The target is a methylated-DNA-[protein]-cysteine S-methyltransferase DNA binding domain-containing protein.

Target sequence: MEQGTFTDQVYQVVARIPYGRVATYGQIAFFIGAPRSARQVGNALSHTPSFLSLPCHRVVNRLGRTAPGWTEQRRLLEGEGVSFRENGTVDLARSLWRPEE

Starting nanobody, numbered sequentially along its chain: DVQLQESGGGSVQAGGSLTLSCTASGLNVSITVMGWYRQAPGKERELIATILNNGITFYKDSVQGRFIITRDNTGDNTKSTVTLQMNRLKPEDTAVYYCNTVDTRRGRETWGQGTRVTVSS

Modelled complex:
């Protein structure tokens, strides 16, 4: 499977993450039919071209941690009303995107 | 530029069915995600159904099992028709329904004009 096709599927799911919600890398991998590929989802998003206006800031890891080195991600999420716990992770119980809920 | 034409709204009694259609042109089918939002009076607009270019779908729980989204990508890779079959309609499904596309390479979002659906008890 070519890397560009996988990356396009990742982008299509990311485009649907609602304002004020987050998705995990594993959740995105599940939705594109590659449930074991969460690391590869992370790689695709770490190389997202700056000209894409996709809401990549809405993606966090399974513990709700923001991307290392992206200091603005928390600010962007808080501006959307996403709550953070005291340990600096997103409160997934409140903010996780549940498209089938 | 992507252009959308919506059709299929109207009034129906509870338990009835309606089909919404959205024809999109000027898009790149392989990188464009499509779907439907709705906005009930006094409520925020909500995403209810999504379909990826490869046919993978996901639905809001309130419509799961009653609504079916399908996508017909015509052969020239620049046009797609998305259909929302709405079954067992309830008064709470009353809303304006919007077709939406996102070109994921440019991040460009396009919205339909909105199609009113009214479900009476």
């Amino acid at each position: 499977m070519e890397q560009g096709t996988f990356t396009d599927q990742v982008y299509q799911v990311v485009a649907r993450i609602p304002y004020g919600r987050v998705a995990t890398y594993g959740q995105i991998a599940f939705f594109i039919g590659a449930p074991r590929s969460a690391r590869q989802v992370g790689n695709a998003l770490s190389h997202t071209p700056s000209f894409l206006s996709l809401p990549c800031h809405r993606v966090v890891n399974r513990l709700g941690r923001t991307a290392p080195g992206w200091t603005e991600q928390r600010r962007l999420l808080e501006g959307e009303g996403v709550s953070f716990r005291e340990n600096g992770t997103v409160d997934l119980a409140r903010s996780l995107w549940r498209p089938e809920e | 530029d992507v252009q959308l034409q919506e059709s299929g709204g109207g009034s129906v009694q509870a338990g009835g069915s309606l089909t919404l259609s959205c024809t999109a042109s000027g898009l790149n089918v392989s990188i464009t995600v499509m779907g439907w939002y709705r906005q009930a009076p006094g409520k925020e607009r909500e995403l209810i159904a999504t379909i990826l270019n490869n046919g993978i779908t996901f639905y809001k729980d309130s419509v799961q099992g009653r609504f079916i989204i399908t996508r017909d990508n015509t052969g020239d890779n620049t046009k797609s028709t998305v259909t929302l079959q709405m079954n067992r309609l309830k008064p709470e499904d009353t809303a304006v329904y919007y077709c939406n596309t996102v070109d994921t390479r440019r991040g460009r979002e396009t919205w339909g004009q909105g199609t009113r659906v009214t479900v009476s008890s």

All structures and binding effects described here, however plausible, are computed predictions rather than measurements.

## Step 1: Position 107

Gly107Glu alters a residue in the binder's CDR3 loop that only grazes the target's Ser53. Judged against the starting design, the variant's predicted hold on the target is far looser. No reliable binding pose emerges, and the starting design remains the current lead. Glycine needs little room and allows unusual backbone angles, so a charged side chain may crowd the site or distort the loop.

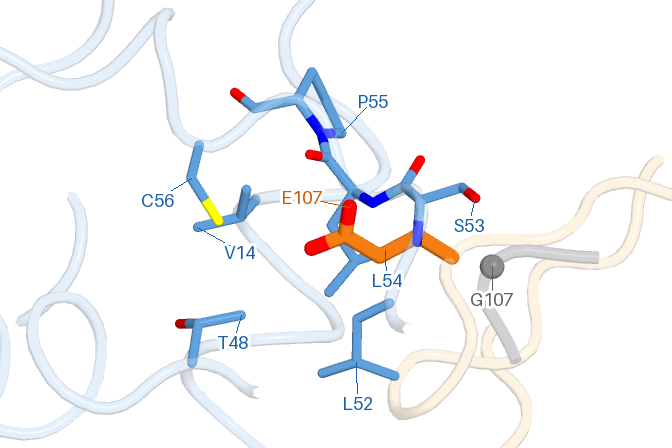
Gly107Glu near target Leu52, Ser53 and Leu54, with the old side chain in gray, the new one in orange and target residues in blue. Here and below, any dashes link polar atoms that lie close in one sampled model; the text goes by what most predictions agree on, which may be fewer bonds.

## Step 2: Position 54

Asn54Tyr puts an aromatic ring in CDR2, where the asparagine lightly brushes the target's Gln9. For this variant, the interface is predicted to bind much worse. The complex cannot be modelled with confidence, and the mutation is dropped. Slight contact evidently need not mean spare room, and the larger side chain may not fit beside the target's helix.

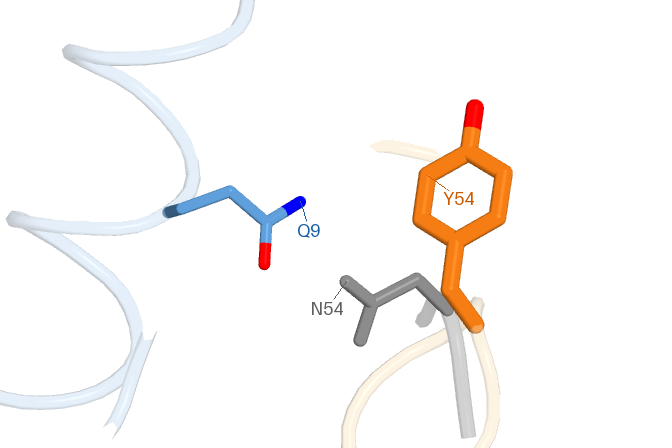
Asn54Tyr beside target Gln9.

## Step 3: Position 100

Asn100Ile replaces a CDR3 residue that hydrogen-bonds to the target's Arg16. Put simply, the mutation is expected to make the binder stick far less tightly. It yields no dependable pose and is discarded. Isoleucine's side chain cannot accept a hydrogen bond, which probably deprives the arginine's charged tip of a polar partner.

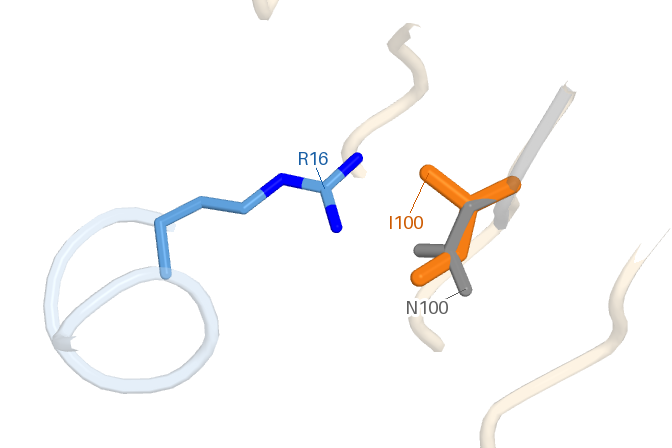
Asn100Ile beside target Arg16.

## Step 4: Positions 31 and 53

Ile31Phe/Asn53Phe introduces two rings. Ile31, in CDR1, skims the target's Asp8 and Gln12, while Asn53, in CDR2, rests against Gln12 and hydrogen-bonds to it through both backbone and side chain. The computed result is weaker binding. The variant has no trustworthy pose, and neither mutation is kept. Losing a polar side chain beside Gln12 is a plausible cause, but the two effects cannot be separated.

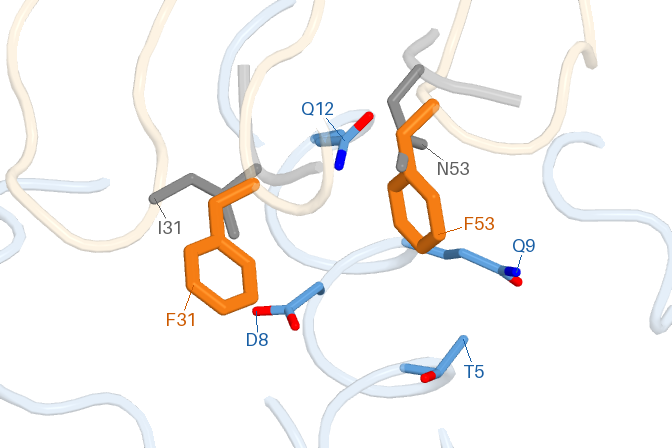
Ile31Phe/Asn53Phe near target Asp8, Gln9 and Gln12.

## Step 5: Position 58

Phe58Ile changes a CDR2 residue that lies against the target's Phe31, Trp97 and Pro99. In the modelled complex, the variant binds more favorably than the starting design, and it becomes the current lead. Ile58 keeps the contacts with Phe31 and Pro99 but gives up Trp97. This hydrophobic patch may accommodate a compact, branched side chain more comfortably than a ring, even though fewer residues are touched.

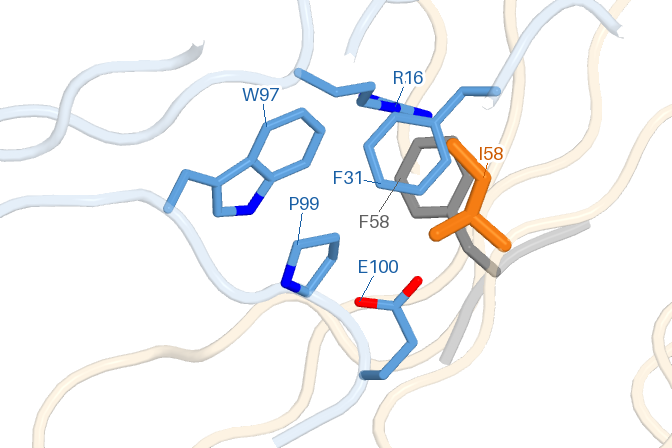
Phe58Ile among target Phe31, Trp97 and Pro99.

## Step 6: Position 52

Leu52Ile swaps isomers at a CDR2 position that, in the current lead, presses on the target's Gln9 and Gln12. Against that lead, the variant's predicted grip is much looser. No convincing pose is found, so leucine stays. Isoleucine branches one carbon nearer the backbone, and the result suggests that shape matters here even when size and hydrophobicity are conserved.

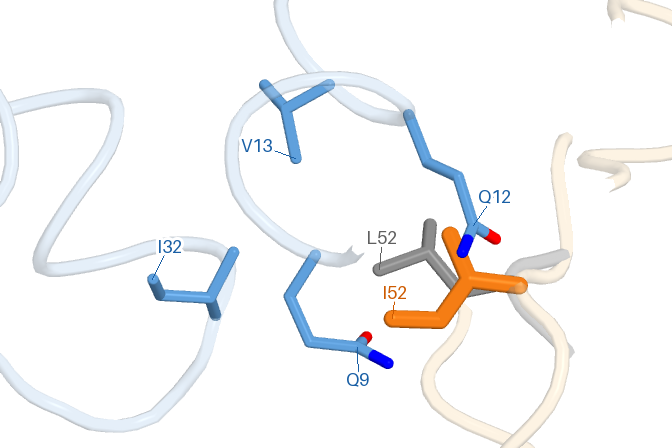
Leu52Ile near target Gln9, Gln12, Val13 and Ile32.

## Step 7: Position 33

Val33Ile adds one carbon to a CDR1 residue nestled against the target's Gln12 and Arg16. The resulting interface is predicted to bind far worse. Its pose is uncertain, and the mutation is set aside. Valine may already fill the space between these two long target side chains.

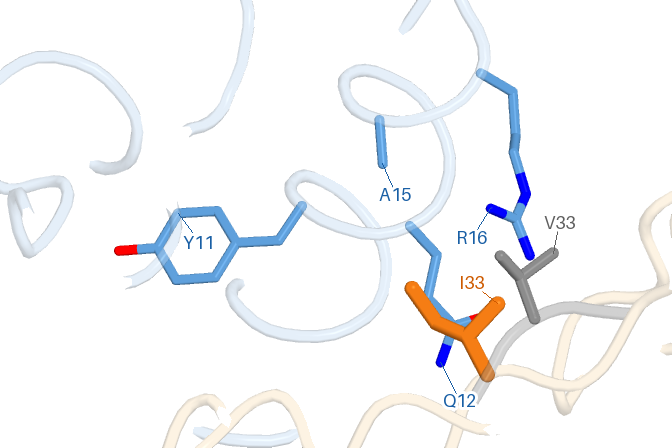
Val33Ile beside target Gln12 and Arg16.

## Step 8: Position 59

Tyr59Met changes a CDR2 residue in only marginal contact with the target's Pro99 and Glu100. In short, the mutation is predicted to make the binder stick much more tightly, and it joins Phe58Ile in the current lead. Met59 is just as peripheral as the tyrosine. Elsewhere, the binder's Thr50 stops packing against target Arg16, and its Asp61 against target Glu101. These contacts do not explain the gain, which may arise within the binder itself.

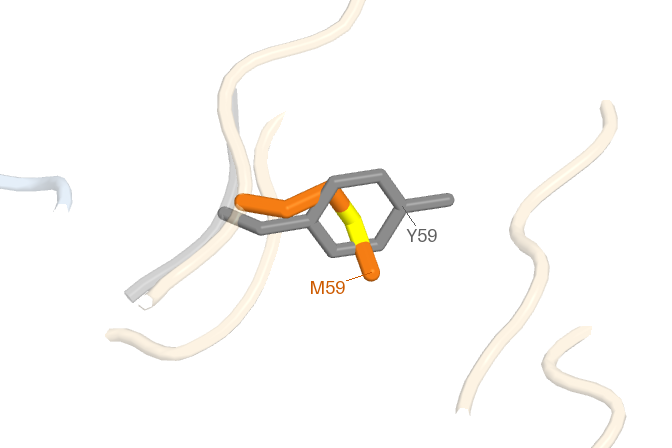
Tyr59Met, with no target residue close enough to be drawn.

## Step 9: Position 31

Ile31Thr places a smaller, polar side chain where the current lead's isoleucine leans on the target's Asp8. Computed binding is much weaker, and isoleucine is retained. Thr31 only brushes Asp8 and Gln12. The binder's Thr50 regains its packing on target Arg16, but its Asn53 and Val102 lose theirs on target Gln12 and Ala15, respectively. Isoleucine's particular size and shape may help seat CDR1 along the helix.

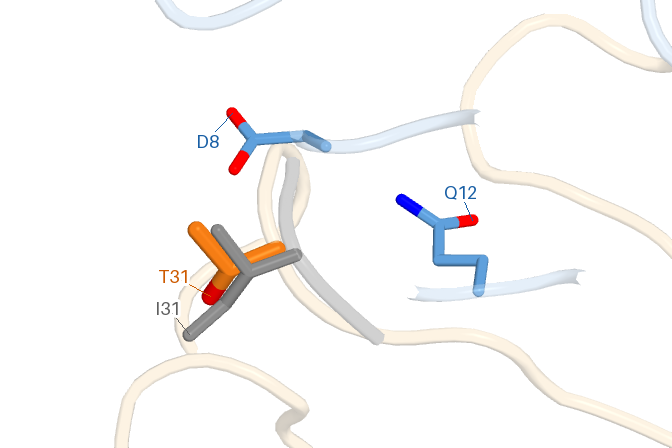
Ile31Thr beside target Asp8 and Gln12.

## Step 10: Position 59

Met59Arg brings a positive charge to the methionine's place at the fringe of the target's Pro99 and Glu100. As modelled, the variant binds about as favorably as the current lead, which keeps its methionine. Arg59 forms no salt bridge with Glu100. The binder's Tyr37 gains a hydrogen bond to target Arg16, while its Lys60 and Asp61 lose packing on target Glu101 and Glu100. Methionine and arginine are both long and flexible, which may count for more here than charge.

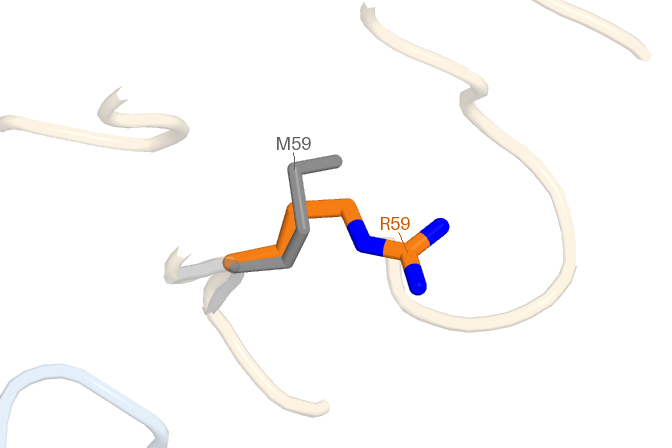
Met59Arg, with no target residue near enough to be shown.

## Step 11: Positions 28 and 105

Asn28Arg/Arg105Lys changes two loops. Asn28, in CDR1, has no lasting target contact, whereas Arg105, in CDR3, lies against the target's Leu52 in the current lead. Compared with that lead, the predicted hold is far looser, and the pair is rejected. Arg28 just reaches target Glu2, and Lys105 makes no stable contact, although the binder's Thr50 again packs on target Arg16. Lysine may be a poor substitute for arginine's broad, flat tip, but the mutation at position 28 could also be responsible.

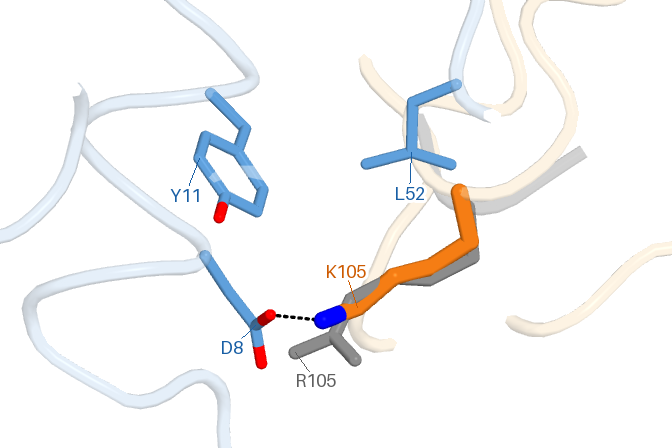
Arg105Lys near target Asp8, Tyr11 and Leu52.

## Step 12: Positions 28 and 30

Asn28Ala/Ser30Asn alters two CDR1 residues. Asn28 stays clear of the target, and Ser30 hydrogen-bonds through its backbone to the target's Gln12. This interface is expected to bind much worse, so the current lead stands. Ala28 also stays clear, and Asn30 preserves the backbone bond, leaving the loss unexplained by contacts. Either mutation might disturb the loop's preferred shape.

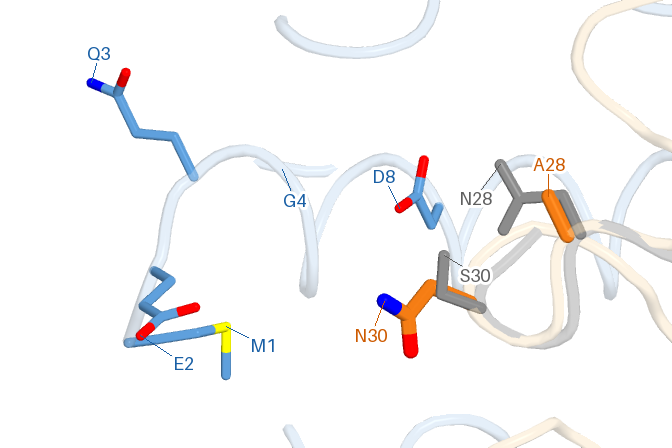
Asn28Ala/Ser30Asn near target Met1 through Gly4 and Asp8.

## Step 13: Position 33

Val33Leu lengthens the CDR1 side chain that sits against the target's Gln12 and Arg16. Simply put, the binder is predicted to stick far less tightly, and valine stays. Leu33 touches the same two residues, but its surroundings rearrange. The binder's Tyr37 and Thr50 gain hydrogen bonds to Arg16, while its Met34 loses a backbone bond to that arginine and its Val102 leaves target Ala15. With isoleucine also disfavored, one extra carbon seems too much for this site.

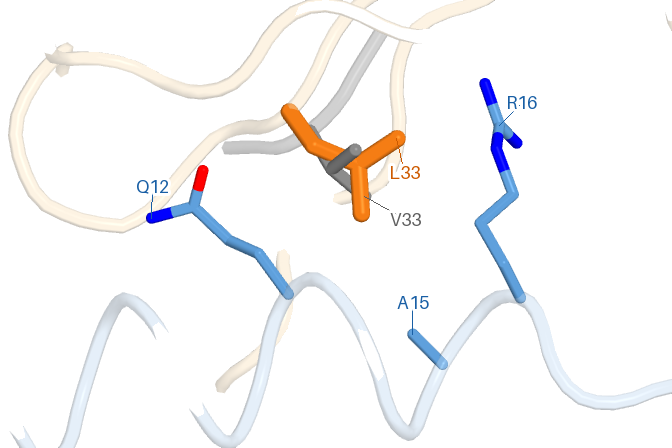
Val33Leu among target Gln12, Ala15 and Arg16.

## Step 14: Position 54

Asn54Lys puts a long, charged side chain in place of the CDR2 asparagine that skims the target's Gln9. The computed outcome is much weaker binding, and the mutation is not adopted. Lys54 does pack against Gln9, while the binder's Val102 loses contact with target Ala15. Both lysine and tyrosine outsize asparagine, suggesting that extra bulk here unsettles the fit even when it adds local contact.

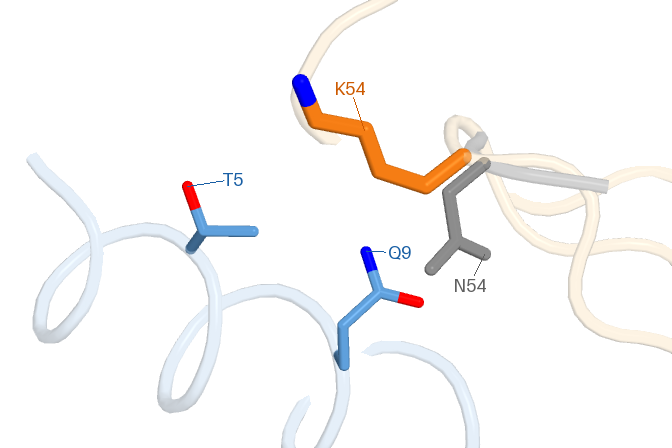
Asn54Lys near target Thr5 and Gln9.

## Step 15: Position 53

Asn53Arg replaces the CDR2 residue that both packs against and hydrogen-bonds to the target's Gln12. In the prediction, the variant binds far less favorably than the current lead. No credible pose results, and asparagine remains. Arginine has ample hydrogen-bond donors, so its length or charge is the likelier problem. A limit on size would also fit the earlier pair containing Asn53Phe.

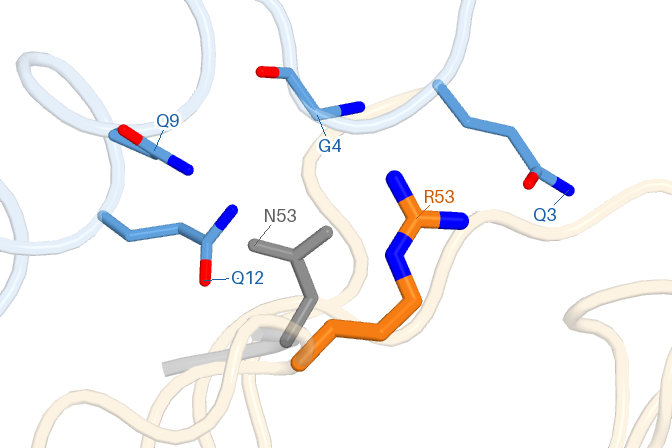
Asn53Arg near target Gln3, Gly4, Gln9 and Gln12.

## Step 16: Position 53

Asn53Ser shortens the same side chain, the asparagine bonded to the target's Gln12. Judged against the current lead, the predicted hold is neither appreciably firmer nor looser, and the lead is unchanged. Ser53 keeps both kinds of hydrogen bond to Gln12 and adds one to target Gln9, though it no longer packs on Gln12. The binder's Asn54 also settles against Gln9. A small polar residue appears sufficient here.

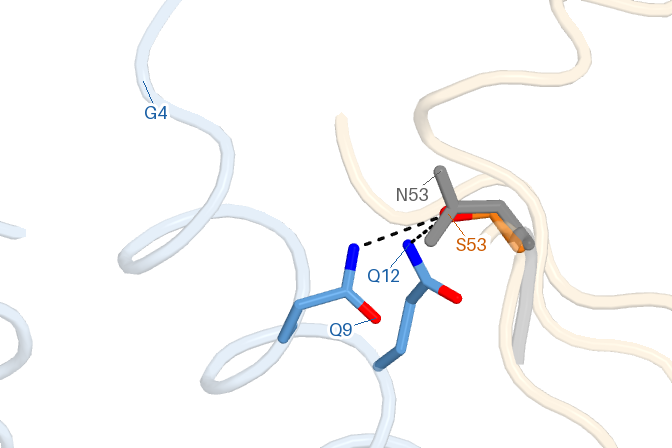
Asn53Ser near target Gly4, Gln9 and Gln12.

## Step 17: Positions 56 and 100

Ile56Met/Asn100Asp combines mutations in CDR2 and CDR3. Ile56 rests on the target's Ile32, and Asn100 hydrogen-bonds to the target's Arg16. The new interface is predicted to bind better, and both mutations enter the current lead.

Met56 reaches target Gly33 as well as Ile32, and Asp100 forms a salt bridge with Arg16. The binder's Thr50 now packs on and hydrogen-bonds to Arg16, and its Leu52 meets Ile32, while its Val33 and Val102 lose packing on Arg16 and target Ala15, respectively. Charge pairing would fit the poor result for Asn100Ile, but methionine's longer reach may also help, and neither mutation is tested alone.

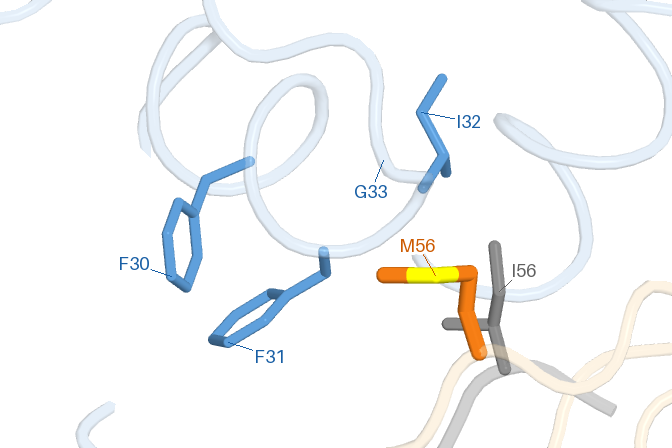
Ile56Met near target Phe30, Phe31, Ile32 and Gly33.

## Step 18: Position 35

Gly35Pro changes a residue at the end of CDR1 that makes only glancing contact with the target's Arg16. Put plainly, the binder is expected to stick much less tightly. The variant finds no reliable pose and is dropped. Proline restricts the backbone and removes its amide hydrogen, which may distort the strand where the neighboring Met34 bonds to Arg16.

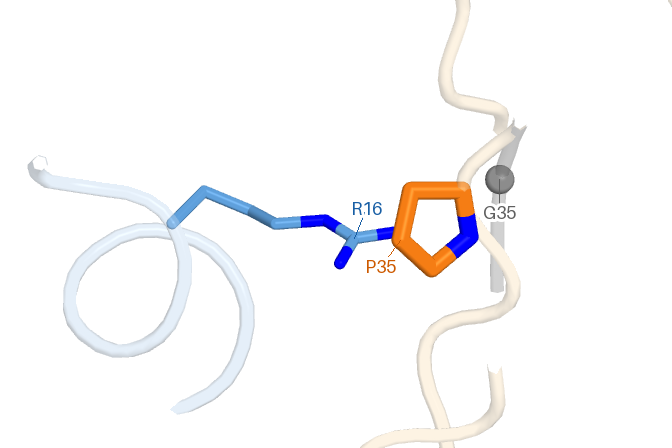
Gly35Pro beside target Arg16.

## Step 19: Position 59

Met59Tyr restores the original residue where methionine grazes the target's Pro99 and Glu100. Computed binding is weaker, so methionine stays. Tyr59 makes the same faint contacts, and the binder's Val33 regains its packing on target Arg16. The contacts again offer no explanation, but the result agrees with step 8 in favoring a flexible chain over this ring.

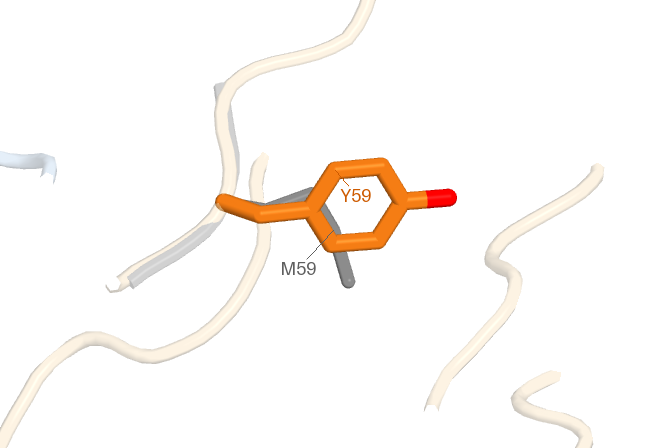
Met59Tyr, with no target residue within drawing range.

## The resulting design

The best design overall is the lead from step 17, carrying Ile56Met/Phe58Ile/Tyr59Met/Asn100Asp. Its interface is modelled with confidence, and it is predicted to bind far better than the starting nanobody.

Final sequence: DVQLQESGGGSVQAGGSLTLSCTASGLNVSITVMGWYRQAPGKERELIATILNNGMTIMKDSVQGRFIITRDNTGDNTKSTVTLQMNRLKPEDTAVYYCDTVDTRRGRETWGQGTRVTVSS

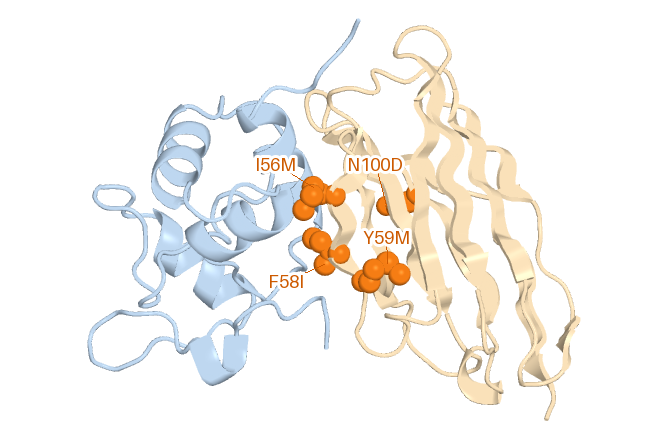
The whole final complex, with the target in pale blue, the binder in pale orange and the side chains that differ from the start as orange spheres.

## What the target asks of a binder

The predictions favor a close fit around two residues on a target helix, Gln12 and Arg16. Gln12 takes hydrogen bonds from the binder's Ser30 backbone and from position 53, where a small polar residue, asparagine or serine, serves. The binder's Val33, Leu52 and Thr104 pack around it. Arg16 meets the binder's Met34 backbone, Leu47 and Thr50, and favors a polar partner at position 100, where aspartate supplies a salt bridge. Nearby, the binder's Ile31 and Arg105 engage target Asp8 through packing and charge, respectively.

The target's hydrophobic patch of Phe31, Ile32 and Pro99 is predicted to suit nonaromatic, nonpolar side chains, with isoleucine at binder position 58 and methionine at 56, the latter supported only alongside Asp100. At the edge, the binder's Lys60 and Asp61 hydrogen-bond to the backbone of target Glu101 and Glu100. Binder position 59 favors a long, flexible side chain over tyrosine despite hardly meeting the target.

The predictions disfavor larger side chains at binder positions 33, 53 and 54, isoleucine at 52 or 100, threonine at 31, and proline or glutamate in place of the glycines at 35 and 107, respectively. Even conservative mutations can be costly around this helix, and an added contact does not by itself mean better predicted binding.